Side-chain swaps in a minibinder against a bacterial DUF5678 domain-containing protein

The target sequence is: MLTMELPKPLQQEFEQTVQQKFYDHDGMKRAVIEAIELWLATQRQHRIKAEAKTNNQAFENIKAQLERDCFGKWVVIAHGKLQGIGDSLKEVNQLAPEAPDRIVMQVGEHQPKEVDLGWQIAFD

The starting minibinder, of 85 residues, is: MSLRDLLKVLALLETESGEEVEIYLVVPVRQGDREIVAAAVRRGDNTIIYAVEDGRAYPLARVYNLPERVSADFVLDEVARYLRR

This is the structural model for those sequences.
Amino acid sequence: MLTMELPKPLQQEFEQTVQQKFYDHDGMKRAVIEAIELWLATQRQHRIKAEAKTNNQAFENIKAQLERDCFGKWVVIAHGKLQGIGDSLKEVNQLAPEAPDRIVMQVGEHQPKEVDLGWQIAFD
Amino acid sequence: MSLRDLLKVLALLETESGEEVEIYLVVPVRQGDREIVAAAVRRGDNTIIYAVEDGRAYPLARVYNLPERVSADFVLDEVARYLRR
């Protein structure tokens, strides 16, 4: 059971908002659950973004070596490091299956540009 | 959330790059209480597989330097990984 004391102005605004938005007996409970779910979704998004930044840095640190030694090969970068090398996308796709973010690429002359699309966008 | 809303958001993101974005393999998936929409989004030779859940878009995989479209099986594998997290 979660119990906590809110600052009085916040508690008053919260209670008034719930009363205006919900007419049922469980309005307060629903509002708390919604707020917690939103906060948790935000934390998940932040963790994924942080992992992506780490993986981008790992790629930048090794890209010249990959171009030199692994040209034309497929690689996966996750957990801040090179996870493996293979001859096809299918071969490497199984690497780091639990990673919150994975860079999957065929090594070539052209470098990937930043592709962090939509992480900060919530649909209402 | 509708598929139309996902497409509008993805199209809006394209305006920042000036390159056209191709959205394909849009797959609604339900497992228990979880409802997600997965989509493959391609710009040039780079593809991002997204999952949209609870009004947020999560990149599942960032695939670089692939000139063809990823397969439906690839997208479904990424969704399965996401659902196990």
């Amino acid at each position: 059971m979660l119990t906590m004391e809110l600052p009085k102005p916040l508690q008053q605004e919260f209670e008034q908002t719930v009363q205006q938005k919900f007419y049922d007996h469980d309005g307060m409970k629903r509002a708390v659950i919604e707020a917690i779910e939103l906060w948790l979704a935000t934390q998940r998004q932040h963790r994924i973004k942080a992992e992506a930044k780490t993986n981008n840095q790992a790629f930048e640190n090794i890209k010249a070596q990959l171009e030199r030694d692994c040209f034309g090969k497929w690689v996966v970068i996750a957990h801040g490091k090179l996870q493996g090398i293979g001859d096809s996308l299918k071969e490497v796709n199984q690497l780091a299956p639990e990673a919150p973010d994975r860079i999957v690429m065929q090594v070539g002359e052209h470098q990937p540009k930043e592709v962090d699309l939509g992480w900060q966008i919530a649909f209402d | 959330m509708s598929l139309r809303d996902l497409l509008k958001v993805l199209a809006l993101l394209e305006t920042e790059s000036g390159e056209e974005v191709e959205i394909y393999l849009v797959v609604p998936v339900r497992q228990g209480d979880r409802e997600i929409v997965a989509a493959a989004v391609r710009r040039g030779d780079n593809t991002i597989i997204y999952a949209v859940e609870d009004g947020r878009a999560y990149p599942l995989a960032r695939v670089y330097n692939l000139p063809e479209r990823v397969s439906a099986d690839f997208v479904l594998d990424e969704v399965a990984r996401y659902l196990r997290r």

The site centres on a target strand, Ile103 to Gln106, which pairs with the binder's fourth strand. Around it, the target presents hydrophobic Trp74 and Leu89, a helix bearing Arg44, and a loop containing Asp101 and Arg102. All structures and binding effects described here are predicted by computation, not measured.

1. Tyr58→Arg, in the binder's fourth strand, is predicted to impair binding relative to the start. The tyrosine hydrogen-bonds to target Arg44 and lies against Arg44, Gln45 and Ile48. The candidate has no reliable pose, perhaps because it gives up the ring and brings a positive charge near Arg44.

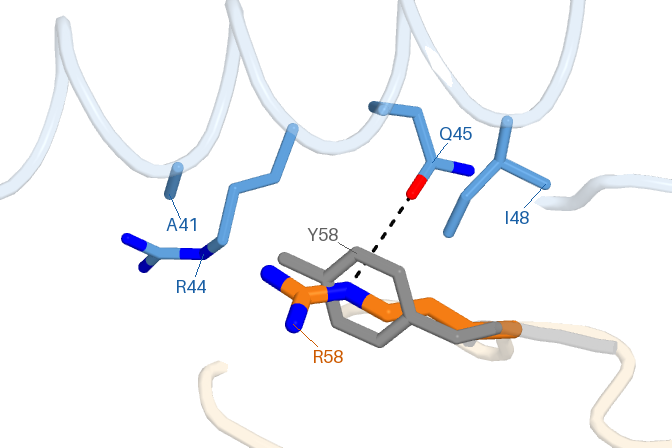
Tyr58→Arg, with the old side chain gray, the new one orange, and target Ala41, Arg44, Gln45 and Ile48 blue. The close-ups each come from a single predicted structure, whose polar contacts are dashed; the text counts only contacts that most of the models share.

2. Arg62→Leu, on the same strand, scores below the starting design. The arginine forms a salt bridge with target Asp101 and a hydrogen bond with Asn56, and touches Ile103. Leucine can make neither polar interaction, which may be why its placement is uncertain.

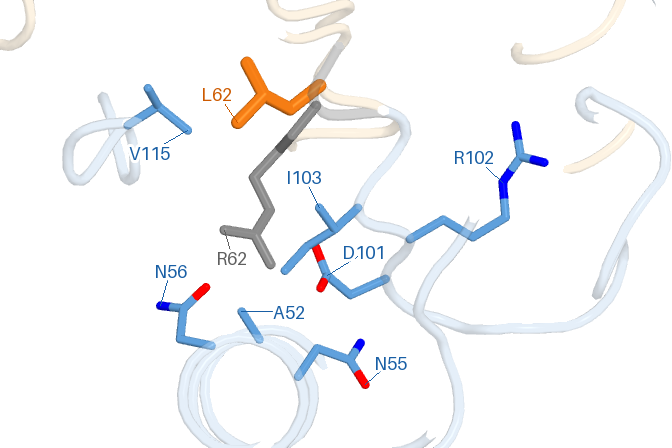
Arg62→Leu, overlaid on the earlier pose, near target Asn56, Asp101 and Ile103.

3. With Leu66→Tyr, predicted binding is weaker. This leucine, in the loop after the fourth strand, rests on target Trp74. No dependable pose emerges with tyrosine, whose larger ring and polar hydroxyl may fit poorly there.

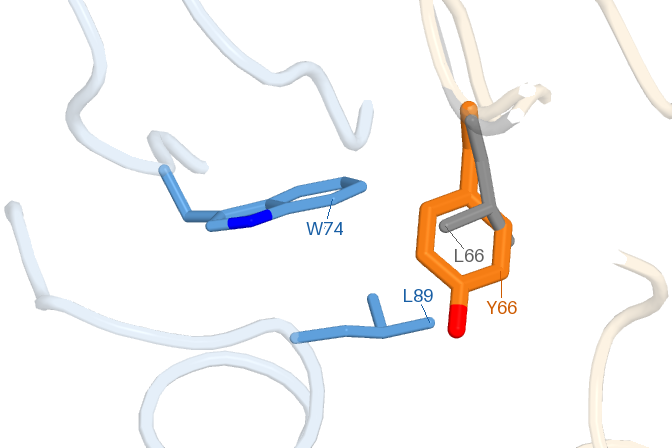
Leu66→Tyr beside target Trp74 and Leu89.

4. The predicted effect of Arg62→Glu is negative. The candidate cannot be placed with confidence, but the swap would replace the salt bridge to target Asp101 with like charges. Together with the leucine result, this suggests that the position needs arginine's positive, hydrogen-bonding tip.

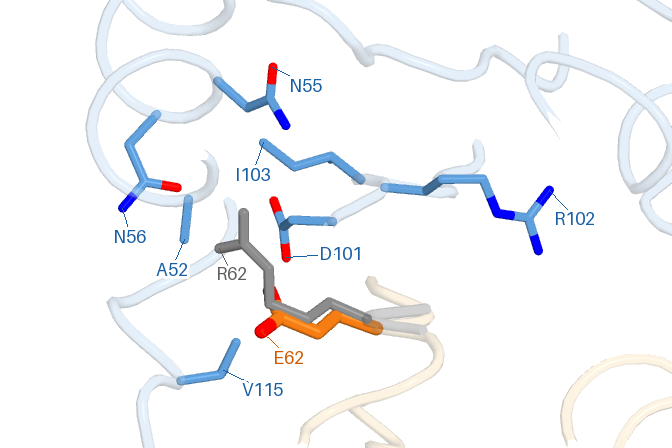
Arg62→Glu, overlaid on the earlier pose, near target Asn56, Asp101 and Arg102.

5. Asn46→Phe, in the binder's third strand, is predicted to be deleterious. The asparagine only grazes target Lys113, and the candidate's pose is unresolved. So marginal a contact does not explain the loss.

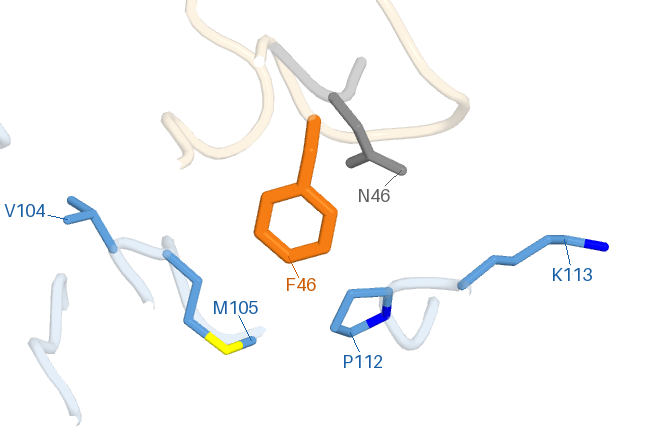
Asn46→Phe, overlaid on the earlier pose, near target Pro112 and Lys113.

6. Tyr64→Gln scores far below the start, which remains the best design so far. This fourth-strand tyrosine lies against target Ile103, Met105 and Pro112, while its backbone pairs with Val104 and Gln106. Glutamine could in principle keep the backbone bonds, yet gives no reliable pose, suggesting that the ring's packing matters.

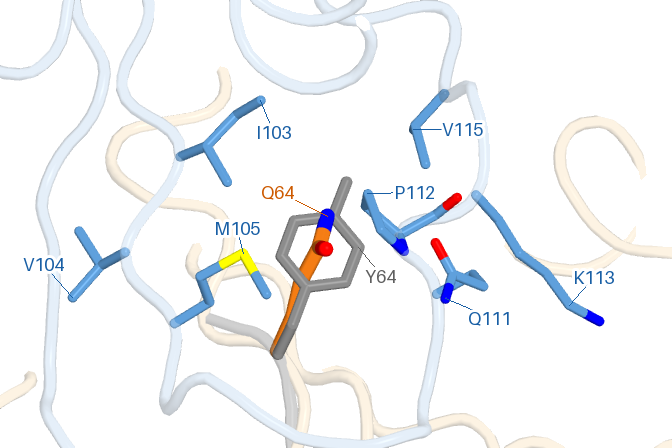
Tyr64→Gln among target Ile103, Met105 and Pro112.

7. Leu13→Val and Arg81→Asn together are predicted to improve binding, and both are carried forward. In the binder's first helix, Val13 loses leucine's contact with target Leu117. In the second, Asn81 still touches target Pro97 but gives up hydrogen bonds to Asn93 and Gln94, and no longer holds a positive charge near target Arg102. Relief of that repulsion may outweigh the lost contacts, though neither swap can be credited alone.

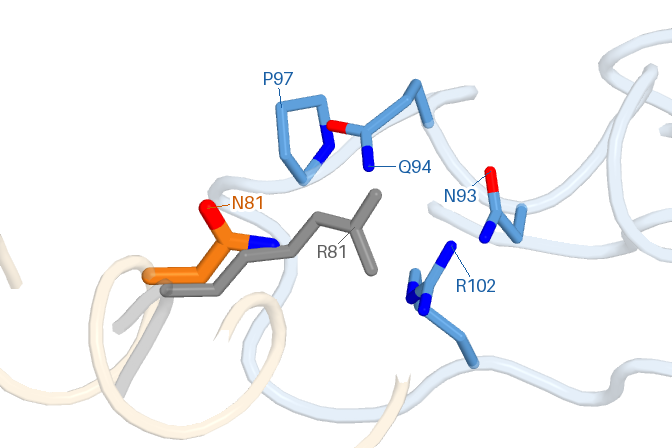
Arg81→Asn near target Asn93, Gln94, Pro97 and Arg102.

8. With Tyr64→Met, predicted binding is much weaker than for the new best design so far. Methionine keeps the backbone pairing and the contacts with target Met105 and Pro112, but loses those that tyrosine now makes with Ile103 and Glu114. Since polar and hydrophobic replacements both fare badly, the broad aromatic ring is probably what suits this surface.

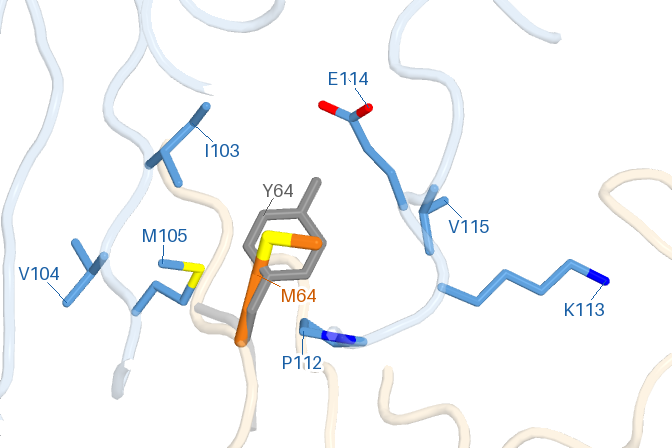
Tyr64→Met among target Ile103, Met105, Pro112 and Glu114.

9. Leu60→Ile is predicted to be beneficial and is kept. Neither side chain makes steady contact with the target from this fourth-strand position. Elsewhere, binder Glu16 gains a hydrogen bond to target Trp119 and binder Arg85 settles against target Ala99, while binder Arg62 loses its backbone bond to target Arg102. Beta-branched isoleucine favors strands, so the benefit may be indirect.

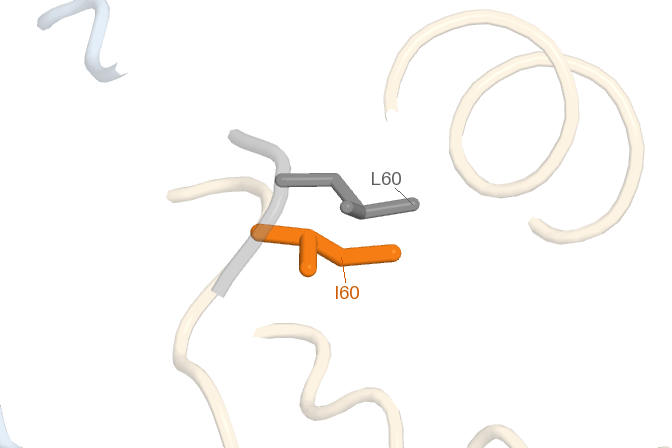
Leu60→Ile, with no target residue close enough to draw.

10. Arg43→Leu with Val63→Glu scores far below the best design so far. Binder Arg43, in the second strand, has no lasting target contact, whereas Val63 nestles against target Trp74, Leu89 and Val104. No trustworthy pose is found. Burying a charge in that hydrophobic patch is a likely cause, but the paired swaps cannot be separated.

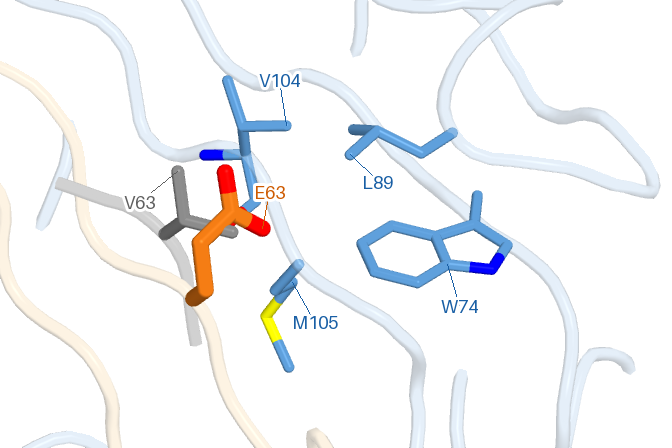
Val63→Glu beside target Trp74, Leu89 and Val104.

11. The predicted effect of Tyr50→Val is positive, and this candidate becomes the best design so far. The third-strand tyrosine leans on target Trp119, while valine has no steady partner. The pose shifts: binder Pro59 gains contact with target Ile121, and binder Lys8 and Glu16 release target Phe123 and Trp119. Valine may suit the strand or allow better seating, but the contacts alone do not explain the gain.

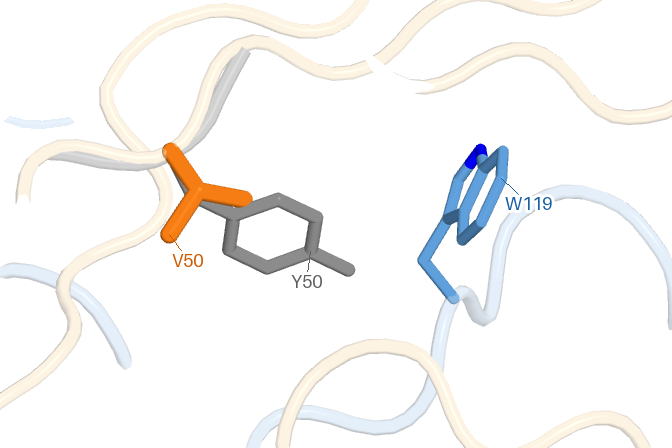
Tyr50→Val beside target Trp119.

12. Arg56→Gln is predicted to be neutral and is not kept. At the start of the fourth strand, either side chain rests on target Ala41, which binder Tyr58 also reaches in this candidate. The positive charge appears dispensable here.

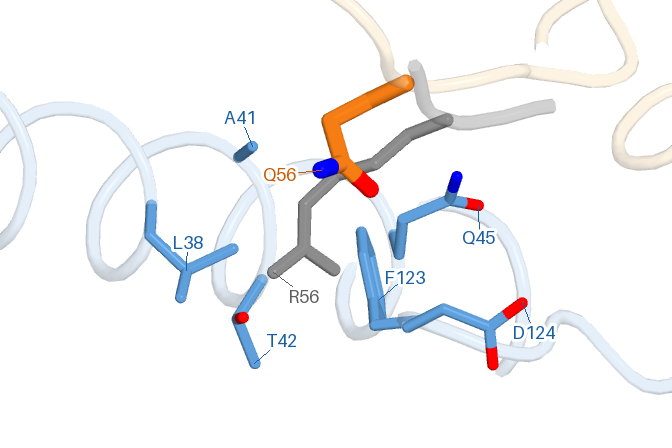
Arg56→Gln near target Ala41, Thr42 and Gln45.

13. Combining Arg62→Tyr with Glu78→Gln is predicted to impair binding severely. Binder Arg62 bonds to target Asp101 and Asn56, while Glu78, in the binder's second helix, forms a salt bridge with target Arg102 and a hydrogen bond with Asn93. Removing both charges plausibly explains why no convincing pose remains, though each swap's share is unknown.

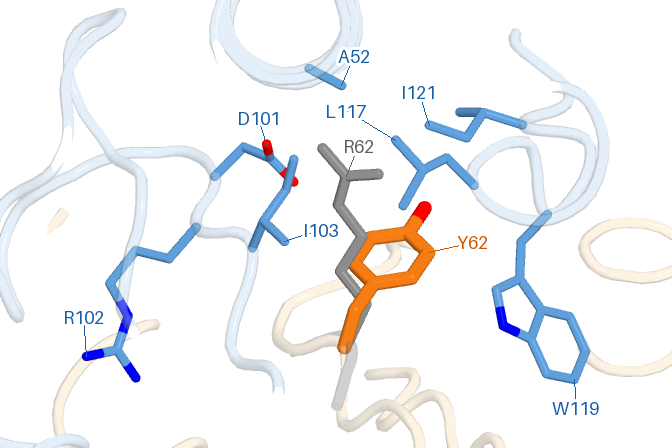
Arg62→Tyr, overlaid on the earlier pose, near target Asp101, Arg102 and Ile103.

14. Arg84→Gln scores about level with the best design so far, which stays unchanged. Neither residue engages the target steadily from the end of the second helix, consistent with a tolerant position. Elsewhere, binder Leu12 and Pro59 leave target Ile121, and Leu12 meets target Trp119, with no evident net effect.

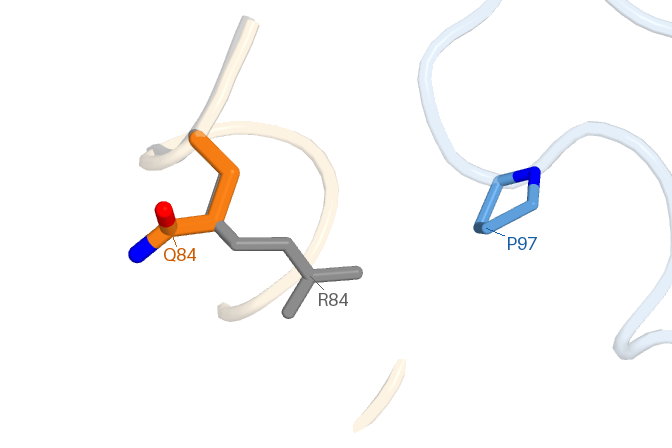
Arg84→Gln near target Pro97.

15. With Arg85→Val, predicted binding is far weaker. The binder's terminal arginine hydrogen-bonds to the backbone of target Ala99 and lies along Ala99 and Pro100, whereas valine touches only Glu98. Arginine's reach into this loop seems worth more than any repulsion from nearby target Arg102.

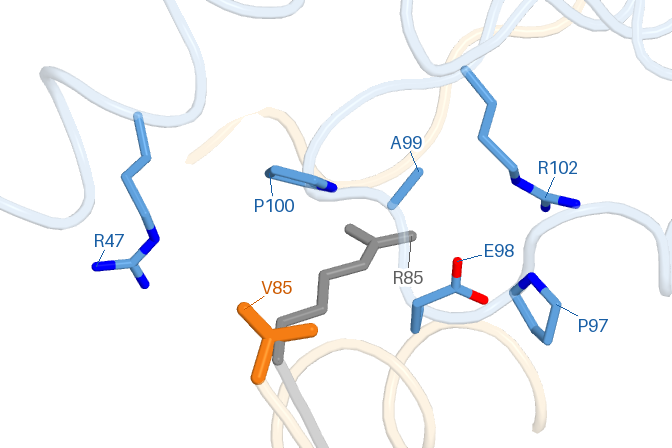
Arg85→Val near target Glu98, Ala99, Pro100 and Arg102.

16. Asn65→Ile is predicted to be strongly deleterious. Just past the fourth strand, the asparagine touches target Gln106 and hydrogen-bonds to its backbone. The candidate's pose is uncertain. Isoleucine has no polar side-chain group for that bond, and its branching may also strain the loop.

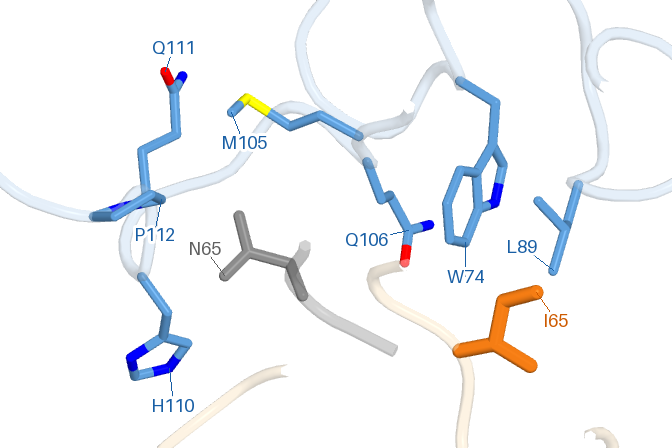
Asn65→Ile, overlaid on the earlier pose, near target Gln106 and His110.

The best design overall is candidate 11, which carries Leu13→Val, Tyr50→Val, Leu60→Ile and Arg81→Asn. Its predicted binding is far stronger than that of the start, and its interface is modelled with confidence.

Its sequence is: MSLRDLLKVLALVETESGEEVEIYLVVPVRQGDREIVAAAVRRGDNTIIVAVEDGRAYPIARVYNLPERVSADFVLDEVANYLRR

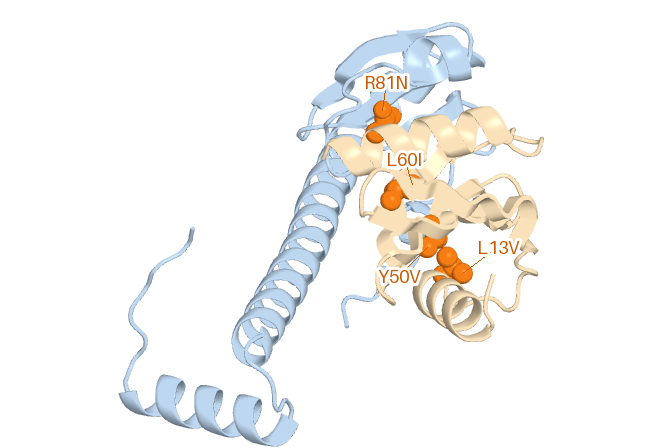
The final complex, with the target pale blue, the binder pale orange, and side chains that differ from the start as orange spheres.

Against this target, the predictions favor a binder strand that pairs with target Val104 and Gln106 and matches each neighboring surface. On the binder, that means tyrosine at 58 against the target helix, arginine at 62 for target Asp101 and Asn56, and tyrosine at 64 over target Ile103, Met105 and Pro112. Aliphatic side chains suit target Trp74 and Leu89, with leucine at binder position 66 and probably valine at 63. Binder Asn65 and Arg85 supply hydrogen bonds to the target backbone, and binder Glu78 probably helps by pairing with target Arg102.

The predicted gains come from outside this core: beta-branched residues at binder strand positions 50 and 60, and shorter side chains at 13 and 81 taken together. Binder positions 56 and 84 tolerate glutamine. The predictions disfavor removing the rings at 58 and 64, losing the charge at 62, placing aromatic bulk at 46 or 66, trading the polar groups at 65 and 85 for hydrophobic ones and, less certainly, putting a charge at 63.